Q: The target is a TfoX/Sxy family protein from Pseudomonadota, possibly just one domain of it.

Target sequence: MANSLAGEVAYTLRGLGDVEVRRFFAGSSLRLGGVQFAFVMKGVLYLRVNDLTRGKFEDAGCKPFSYAGGDRKMTVASYYEAPADVMEDPSMLRRWVRDAHRAAIQAKSAGRRGWQRRAKRT

Starting minibinder: MLSPEEIRREVERAMREAVARGEIPRSELDSFDFEKLSPESEAYYRLMHYFIEQGVPVSDIFRQ

Predicted complex (target, then binder):
Amino acid sequence: MANSLAGEVAYTLRGLGDVEVRRFFAGSSLRLGGVQFAFVMKGVLYLRVNDLTRGKFEDAGCKPFSYAGGDRKMTVASYYEAPADVMEDPSMLRRWVRDAHRAAIQAKSAGRRGWQRRAKRT
Amino acid sequence: MLSPEEIRREVERAMREAVARGEIPRSELDSFDFEKLSPESEAYYRLMHYFIEQGVPVSDIFRQ
């Protein structure tokens, strides 16, 4: 039986609620309450960040997700590698996932509502 | 679901909106080559579109 990193992570996180794993592109996404908070690509777990949490990932030496195909490259500053010590400690992983889920909820609400789009000032 | 052309158009629209909001400079839009679709560029656009749909602001997606 082939175990995926996404499946193992979802199992560790089962106490947080119904963690759904969906395949996409060349990896797997992890969702909680229908909101993606993480994805796995090429054997690495990436967690959603925001401006409040990004620093702790950088302090841990983690890098943002990047993709290179042909002569094109992108870097996505909203998702960072989970630190190795976080991956090894289920209590830390659950805590960091809660932060990632909160960041994802906040970002999804802002993008969907368009408050900033309509108002010249908030 | 969306065709490669539709995905490319959606990415362009998101970039134009970000320029209008002052979140990215117009030079990011002008330097983006929308002209050719190849297997590599289609994958790139699809992944970019995926992140935008998940609420990643265009300003967090850096081209190099």

A: Every structure and outcome here is a computed prediction, untested by experiment.

Q: Give me a call on the first trial, binder mutations D60Q/I61Q/F62H/Q64D: keep, cut, or indifferent?

A: Cut; predicted binding worsens sharply, with no reliable pose. The starting binder's tail makes backbone hydrogen bonds to the target's Lys73, Thr75 and Ala77. Its Asp60 also forms a salt bridge with target Arg54, and its Ile61 rests on target Met74. Glutamines remove that charge and that hydrophobic contact, either of which could loosen the tail.

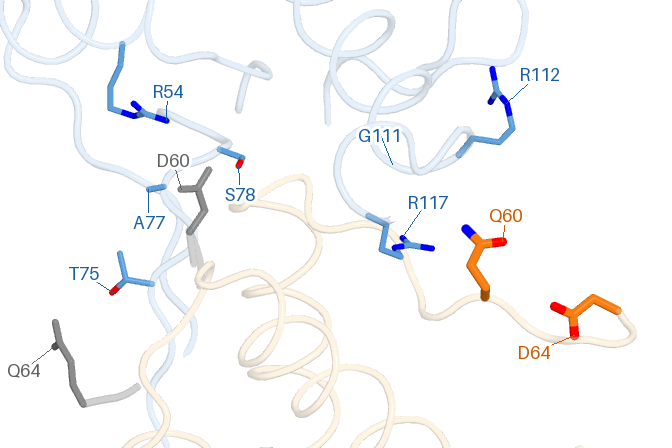
D60Q and Q64D overlaid near target Arg54, Thr75, Ala77 and Ser78, with old side chains gray, new ones orange and target residues blue. Here and below, any dashes link polar atoms that lie close in one sampled model; a bond that most other predictions lack is treated as absent in the text.

Q: If Y44F/L47H/D60G/Q64L were built, would it beat the running best?

A: Probably not; it is predicted to fall far short, without a dependable pose. On the binder's third helix, Tyr44 lies against target Tyr67 and Arg72 through Met74, while Leu47 nestles among target Phe24, Phe25, Phe65, Tyr67 and Met74. Polar histidine probably suits that oily patch poorly, and glycine also gives up Asp60's salt bridge.

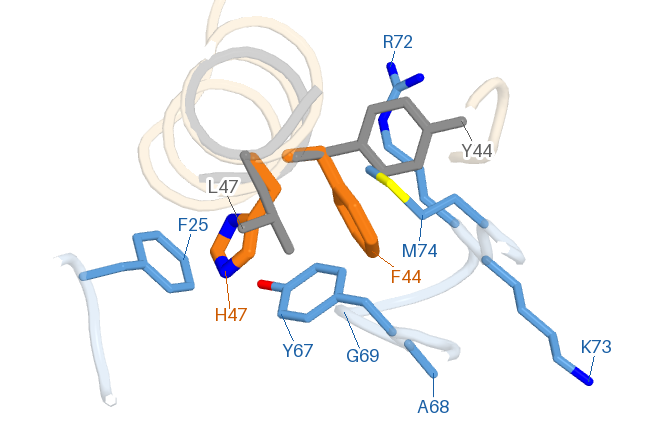
Y44F and L47H overlaid near target Phe25, Tyr67, Arg72 and Met74.

Q: What does S41A/A43S/Q54K/I61L do to binding?

A: It greatly weakens predicted binding, leaving the placement uncertain. Binder Ser41, Ala43, Gln54 and Ile61 originally touch target Arg72, Phe25, Gln36 and Met74, respectively. Three changes are chemically modest, but lysine adds positive charge near the target's arginines, so repulsion is one possible cause.

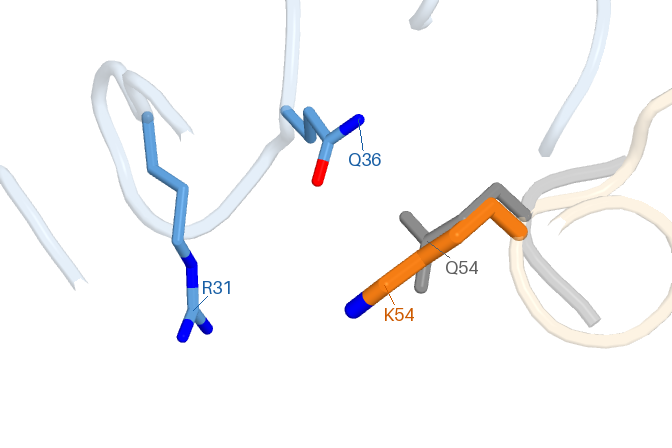
Q54K beside target Arg31 and Gln36.

Q: A basic question: what does E42S/Q54G/V56K/V58P do to affinity?

A: Reduces it steeply in the prediction, and no clear pose emerges. Binder Glu42 and Val58 have no lasting target contacts, but Gln54 meets target Gln36 and Val56 meets target Ser78. Glycine and proline may disturb the helix end and following loop, while lysine replaces a compact hydrophobic group with a long, charged one.

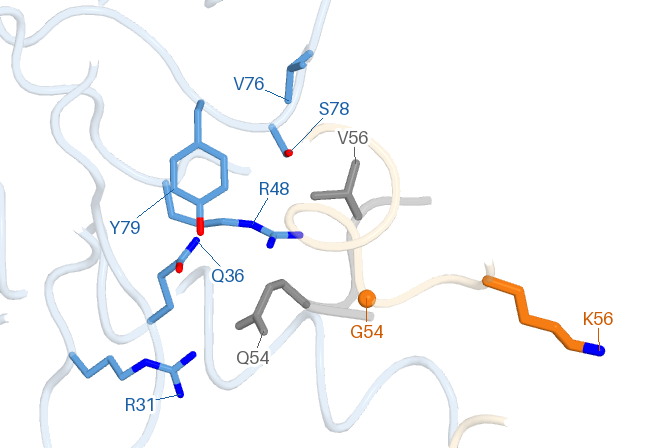
Q54G and V56K near target Gln36, Arg48 and Ser78.

Q: Keep, cut, or indifferent on Y45W/F51W?

A: Cut; modelled binding is much worse and the docking unresolved. Binder Tyr45 only grazes target Arg72, whereas Phe51 sits in a pocket lined by target Phe39, Phe65, Val76 and Tyr79. Tryptophan may be too bulky there, though the two mutations cannot be separated.

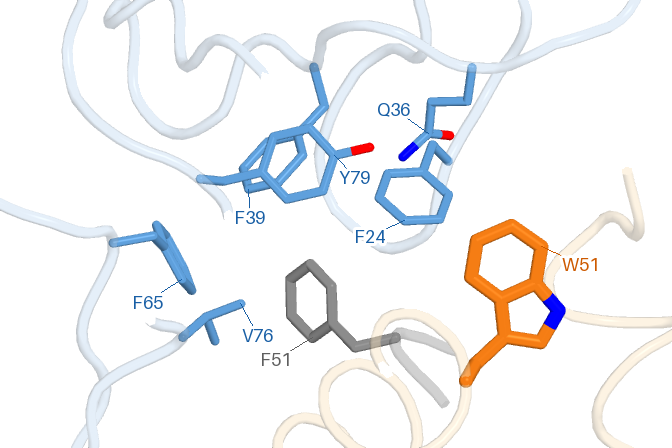
F51W among target Phe39, Phe65, Val76 and Tyr79.

Q: Would I61L/F62W outdo the running best?

A: Probably not; it is expected to bind less well, and its pose is uncertain. Binder Ile61 covers target Met74, while Phe62 leans on target Ala77 and bonds to target Thr75 through its backbone. Both replacements stay hydrophobic, so shape may matter, but the contacts offer no firm explanation.

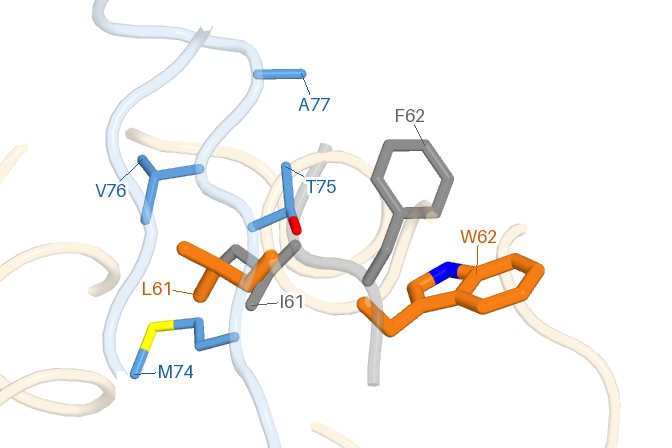
I61L and F62W beside target Met74, Thr75 and Ala77.

Q: How does A43K/Y44A/F51M/V56A affect binding?

A: It weakens predicted binding, with no trustworthy pose. The binder loses both Tyr44's ring and Phe51's, each of which contacts several target residues. Its Val56 also shrinks beside target Ser78, and a lysine replaces the small Ala43 against target Phe25. Lost hydrophobic packing is a plausible cause.

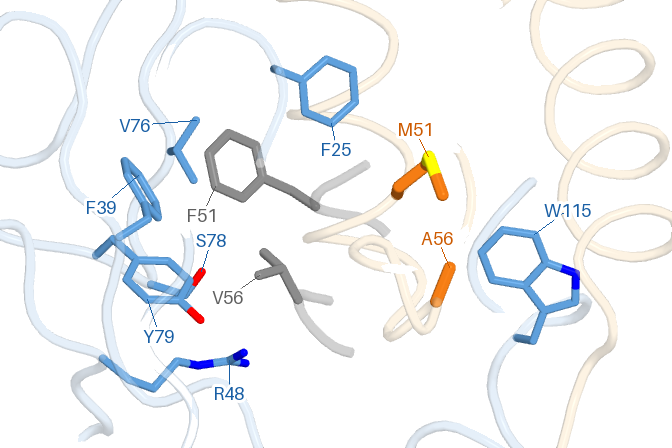
F51M and V56A near target Phe39, Val76, Ser78 and Tyr79.

Q: What happens to affinity with Y50N/D60T/F62N/R63Q?

A: Computed affinity drops heavily, and the binder finds no settled position. Its Tyr50 originally lies on target Phe24 and hydrogen-bonds to target Gln36; asparagine probably cannot cover the same surface. The tail also loses Asp60's charge and Phe62's ring, while its Arg63 had only brushed target Lys73.

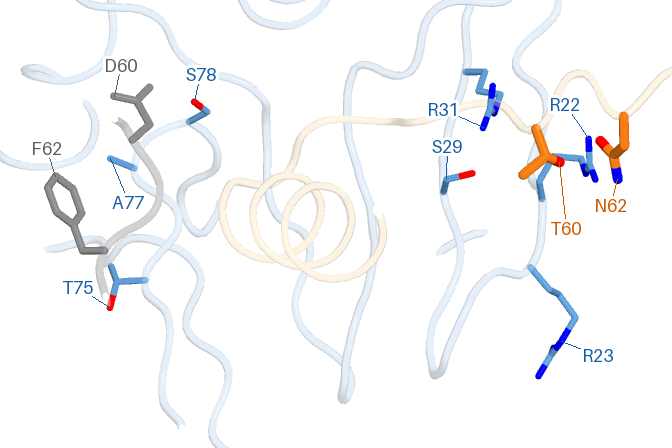
D60T and F62N overlaid near target Thr75, Ala77 and Ser78.

Q: Your call on S41Y/Q54S?

A: Keep; predicted binding improves, making this the running best. Binder Ser41 touched only target Arg72, but tyrosine also reaches target Gly70 and hydrogen-bonds to target Asp71. A long ring with a polar tip seems suited to this loop. Binder Ser54 only skims target Gln36 and Arg48, where glutamine rested against Gln36.

Elsewhere, binder Ser31 gains hydrogen bonds to target Arg72 and Phe51 reaches target Met74, while binder Tyr50 stops packing against target Gln36 and Gln64 loses its backbone bond to target Lys73. Neither mutation can take sole credit.

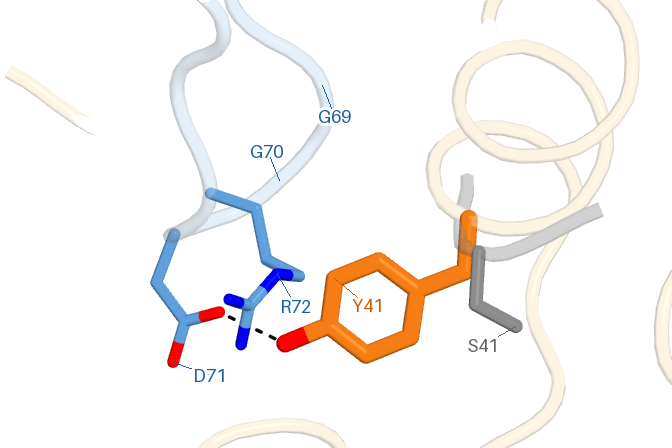
S41Y beside target Gly69, Gly70, Asp71 and Arg72.

Q: With S41Y/Q54S carried forward, would adding R46Q/G55R/V56I/P57A beat the running best?

A: Probably not; it is predicted to fall well behind, with no reliable pose. Binder Arg46 lies on target Phe25, Gly55's backbone bonds to target Arg48, and Val56 touches target Ser78 and Tyr79. Replacing Gly55 and Pro57 could reshape the turn out of the helix, and the new arginine may repel target Arg48.

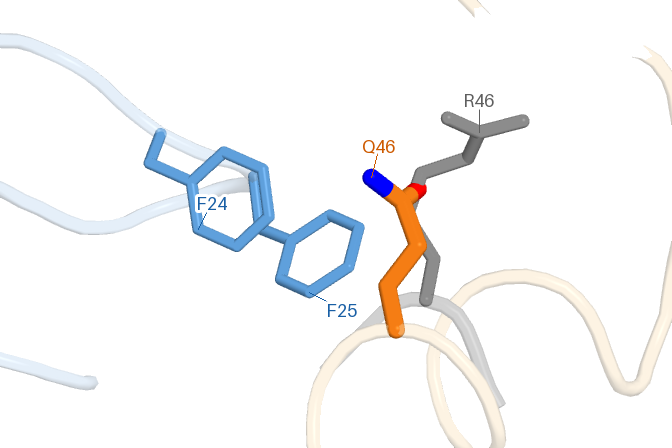
R46Q overlaid beside target Phe24 and Phe25.

Q: What does I61H/R63Q do to binding?

A: It severely weakens modelled binding, and the pose becomes doubtful. Binder Arg63 hardly meets target Lys73, so suspicion falls more on Ile61, where a polar ring replaces the hydrocarbon against target Met74. That remains an inference, since both change together.

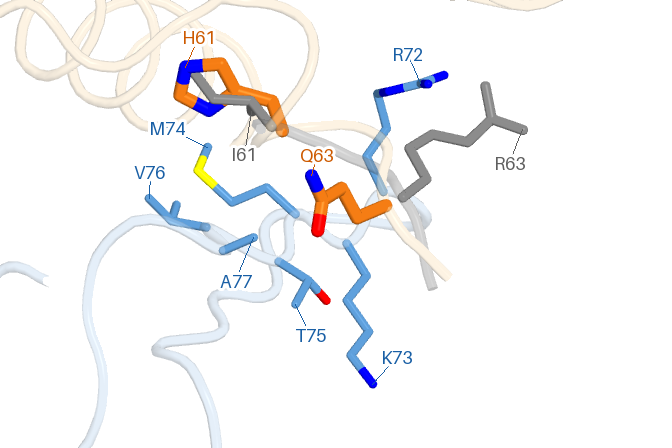
I61H and R63Q overlaid along target Lys73, Met74 and Thr75.

Q: And what does F32W/R46I/F62L/R63N do to affinity?

A: Lowers it greatly in the prediction, without a convincing pose. Binder Phe32 lies against target Arg72, and binder Arg46 against target Phe25, both pairings of a ring with a positive side chain. Tryptophan enlarges the first and isoleucine removes the second, which could spoil the fit. Binder Phe62 and Arg63 make only glancing contacts in the running best.

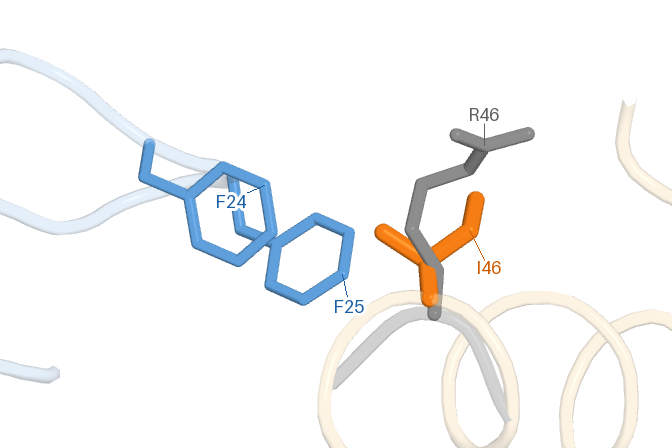
R46I overlaid beside target Phe24 and Phe25.

Q: F32E/V56Q: keep, cut, or indifferent?

A: Cut; expected binding is far poorer, with no secure placement. Glutamate might seem a natural partner for target Arg72, but it removes the binder ring that lies there. Glutamine likewise puts a polar group where binder Val56 meets target Ser78 and Tyr79. Both sites may need hydrophobic packing.

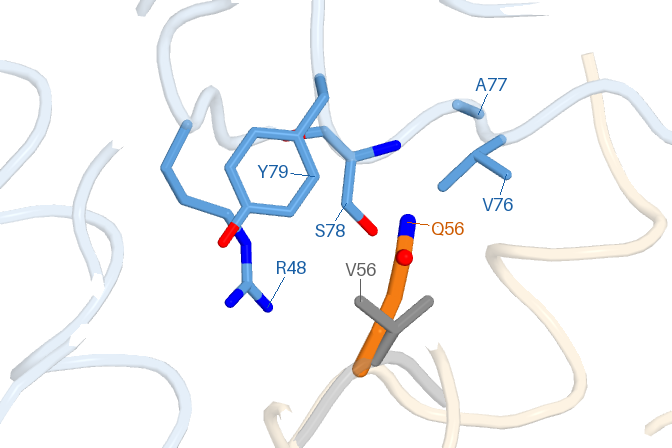
V56Q overlaid near target Arg48, Ser78 and Tyr79.

Q: Suppose L47A/F62W were built. Would it surpass the running best?

A: Probably not; it trails badly in the prediction and has no dependable pose. Binder Leu47 fills the space between target Phe25, Phe65, Tyr67 and Met74, where alanine would probably leave a cavity. Binder Phe62 only brushes target Thr75, but its tryptophan replacement may share the blame.

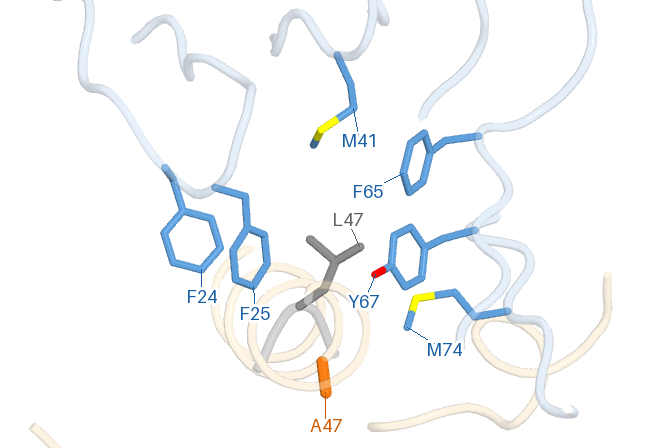
L47A overlaid among target Phe25, Phe65, Tyr67 and Met74.

Q: What does E28I/Y50W/S54D/V58L do to binding?

A: It strengthens predicted binding, so all four mutations join the running best. Binder Tyr50 rested on target Phe24 alone, whereas tryptophan spans Phe24, Gln36 and Phe39. Binder Asp54 turns serine's faint contacts into a salt bridge with target Arg48 and a hydrogen bond to target Tyr79. Broader packing and complementary charge are the likely gains, though neither is isolated. Binder positions 28 and 58 make no lasting target contact before or after.

Binder Asp60 also regains its salt bridge with target Arg54, although binder Arg63 now sits near that same positive charge. Binder Lys36 loses a salt bridge with target Asp71, and Tyr41 and Tyr44 lose contact with the target's loop glycines.

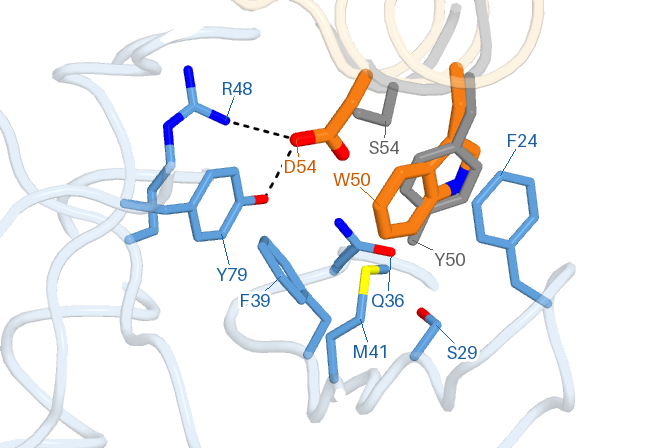
Y50W and S54D near target Phe24, Gln36, Phe39, Arg48 and Tyr79.

Q: In simple terms, what does E17D/F51L do to affinity?

A: Reduces it sharply, by prediction. Binder Phe51 touches target Phe39, Phe65, Met74, Val76 and Tyr79, but leucine retains only the last two. Binder Tyr44 also loses a hydrogen bond to the backbone of target Lys73, and shortening binder Glu17 removes a slight contact with target Trp115. An underfilled pocket is the likeliest explanation.

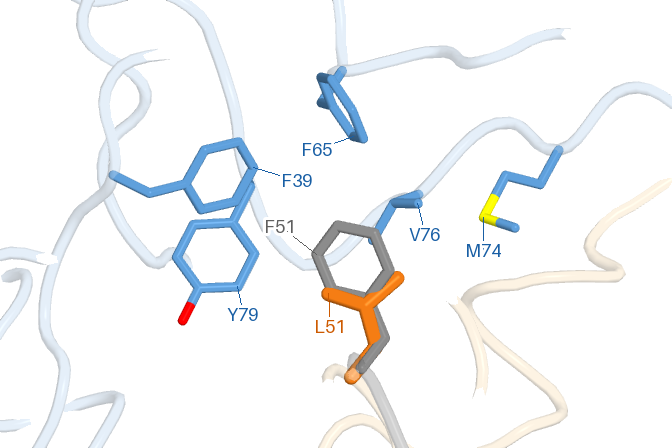
F51L among target Phe39, Phe65, Met74, Val76 and Tyr79.

Q: What is the call on R13V/A14D/F32H/V56R?

A: Cut; computed binding is much worse, with the pose unresolved. Binder Arg13 has no lasting target contact, but Ala14 rests on target Trp115, Phe32 on target Arg72 and Val56 on target Ser78. All three become polar or charged, which probably disrupts their packing.

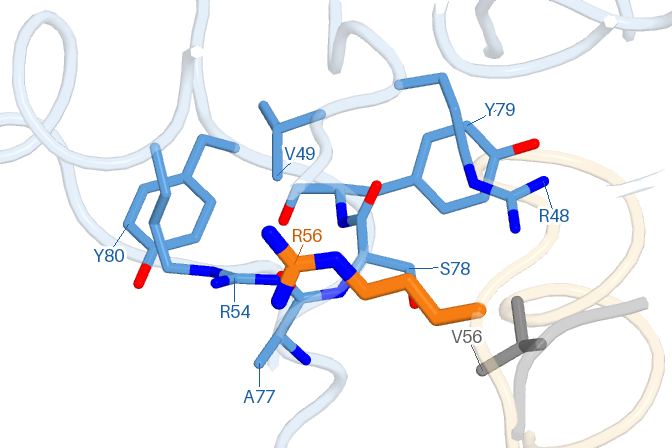
V56R overlaid near target Arg48, Arg54 and Ser78.

Q: Would E10F/R46L/G55K/P57A bind better than the running best?

A: Probably not; it is predicted to be far weaker, with no credible pose. Binder Glu10 makes no steady target contact, while leucine removes Arg46's pairing with target Phe25. Binder Gly55 and Pro57 only skim target Arg48 and Ser78, so any role they have may lie in shaping the turn. Lysine could also repel target Arg48.

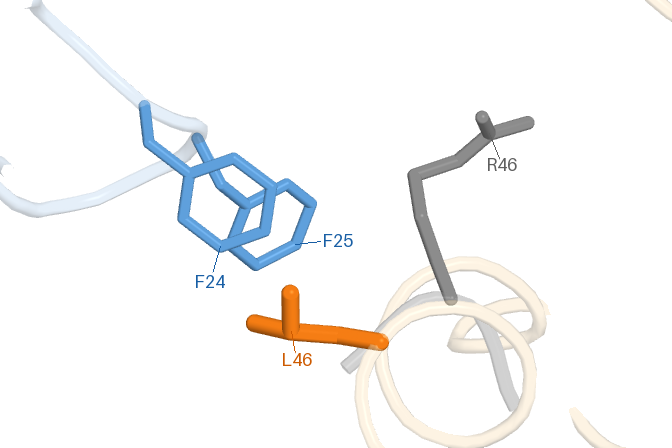
R46L overlaid beside target Phe24 and Phe25.

Q: Which design is best overall?

A: The one carrying E28I/S41Y/Y50W/Q54D/V58L. Its predicted binding is far better than the starting design's, and its interface is modelled with confidence.

Final sequence: MLSPEEIRREVERAMREAVARGEIPRSILDSFDFEKLSPEYEAYYRLMHWFIEDGVPLSDIFRQ

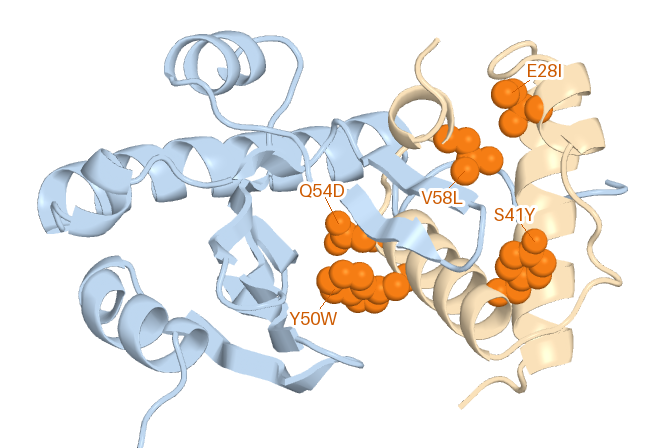
The final complex, with the target pale blue, the binder pale orange and side chains that differ from the start as orange spheres.

Q: What does this target want from a binder?

A: The predictions favor a helix with a closely fitted hydrophobic face. Binder Tyr44 and Leu47 cover the patch around target Tyr67 and Met74, Phe51 fills the neighboring aromatic pocket, and Trp50 spreads across target Phe24 and Phe39. Around that core, they favor acidic binder residues at 54 and 60, facing target Arg48 and Arg54, and a tyrosine at 41 that reaches target Asp71. Binder Phe32 and Arg46 appear worth retaining against target Arg72 and Phe25, as does the loop containing Gly55, Val56, Pro57 and Ile61.

They disfavor shrinking binder Tyr44 or Leu47, resizing Phe51, making hydrophobic contacts polar, and adding positive charge at binder positions 54 to 56. Since every trial combines mutations, these single-position preferences remain inferences.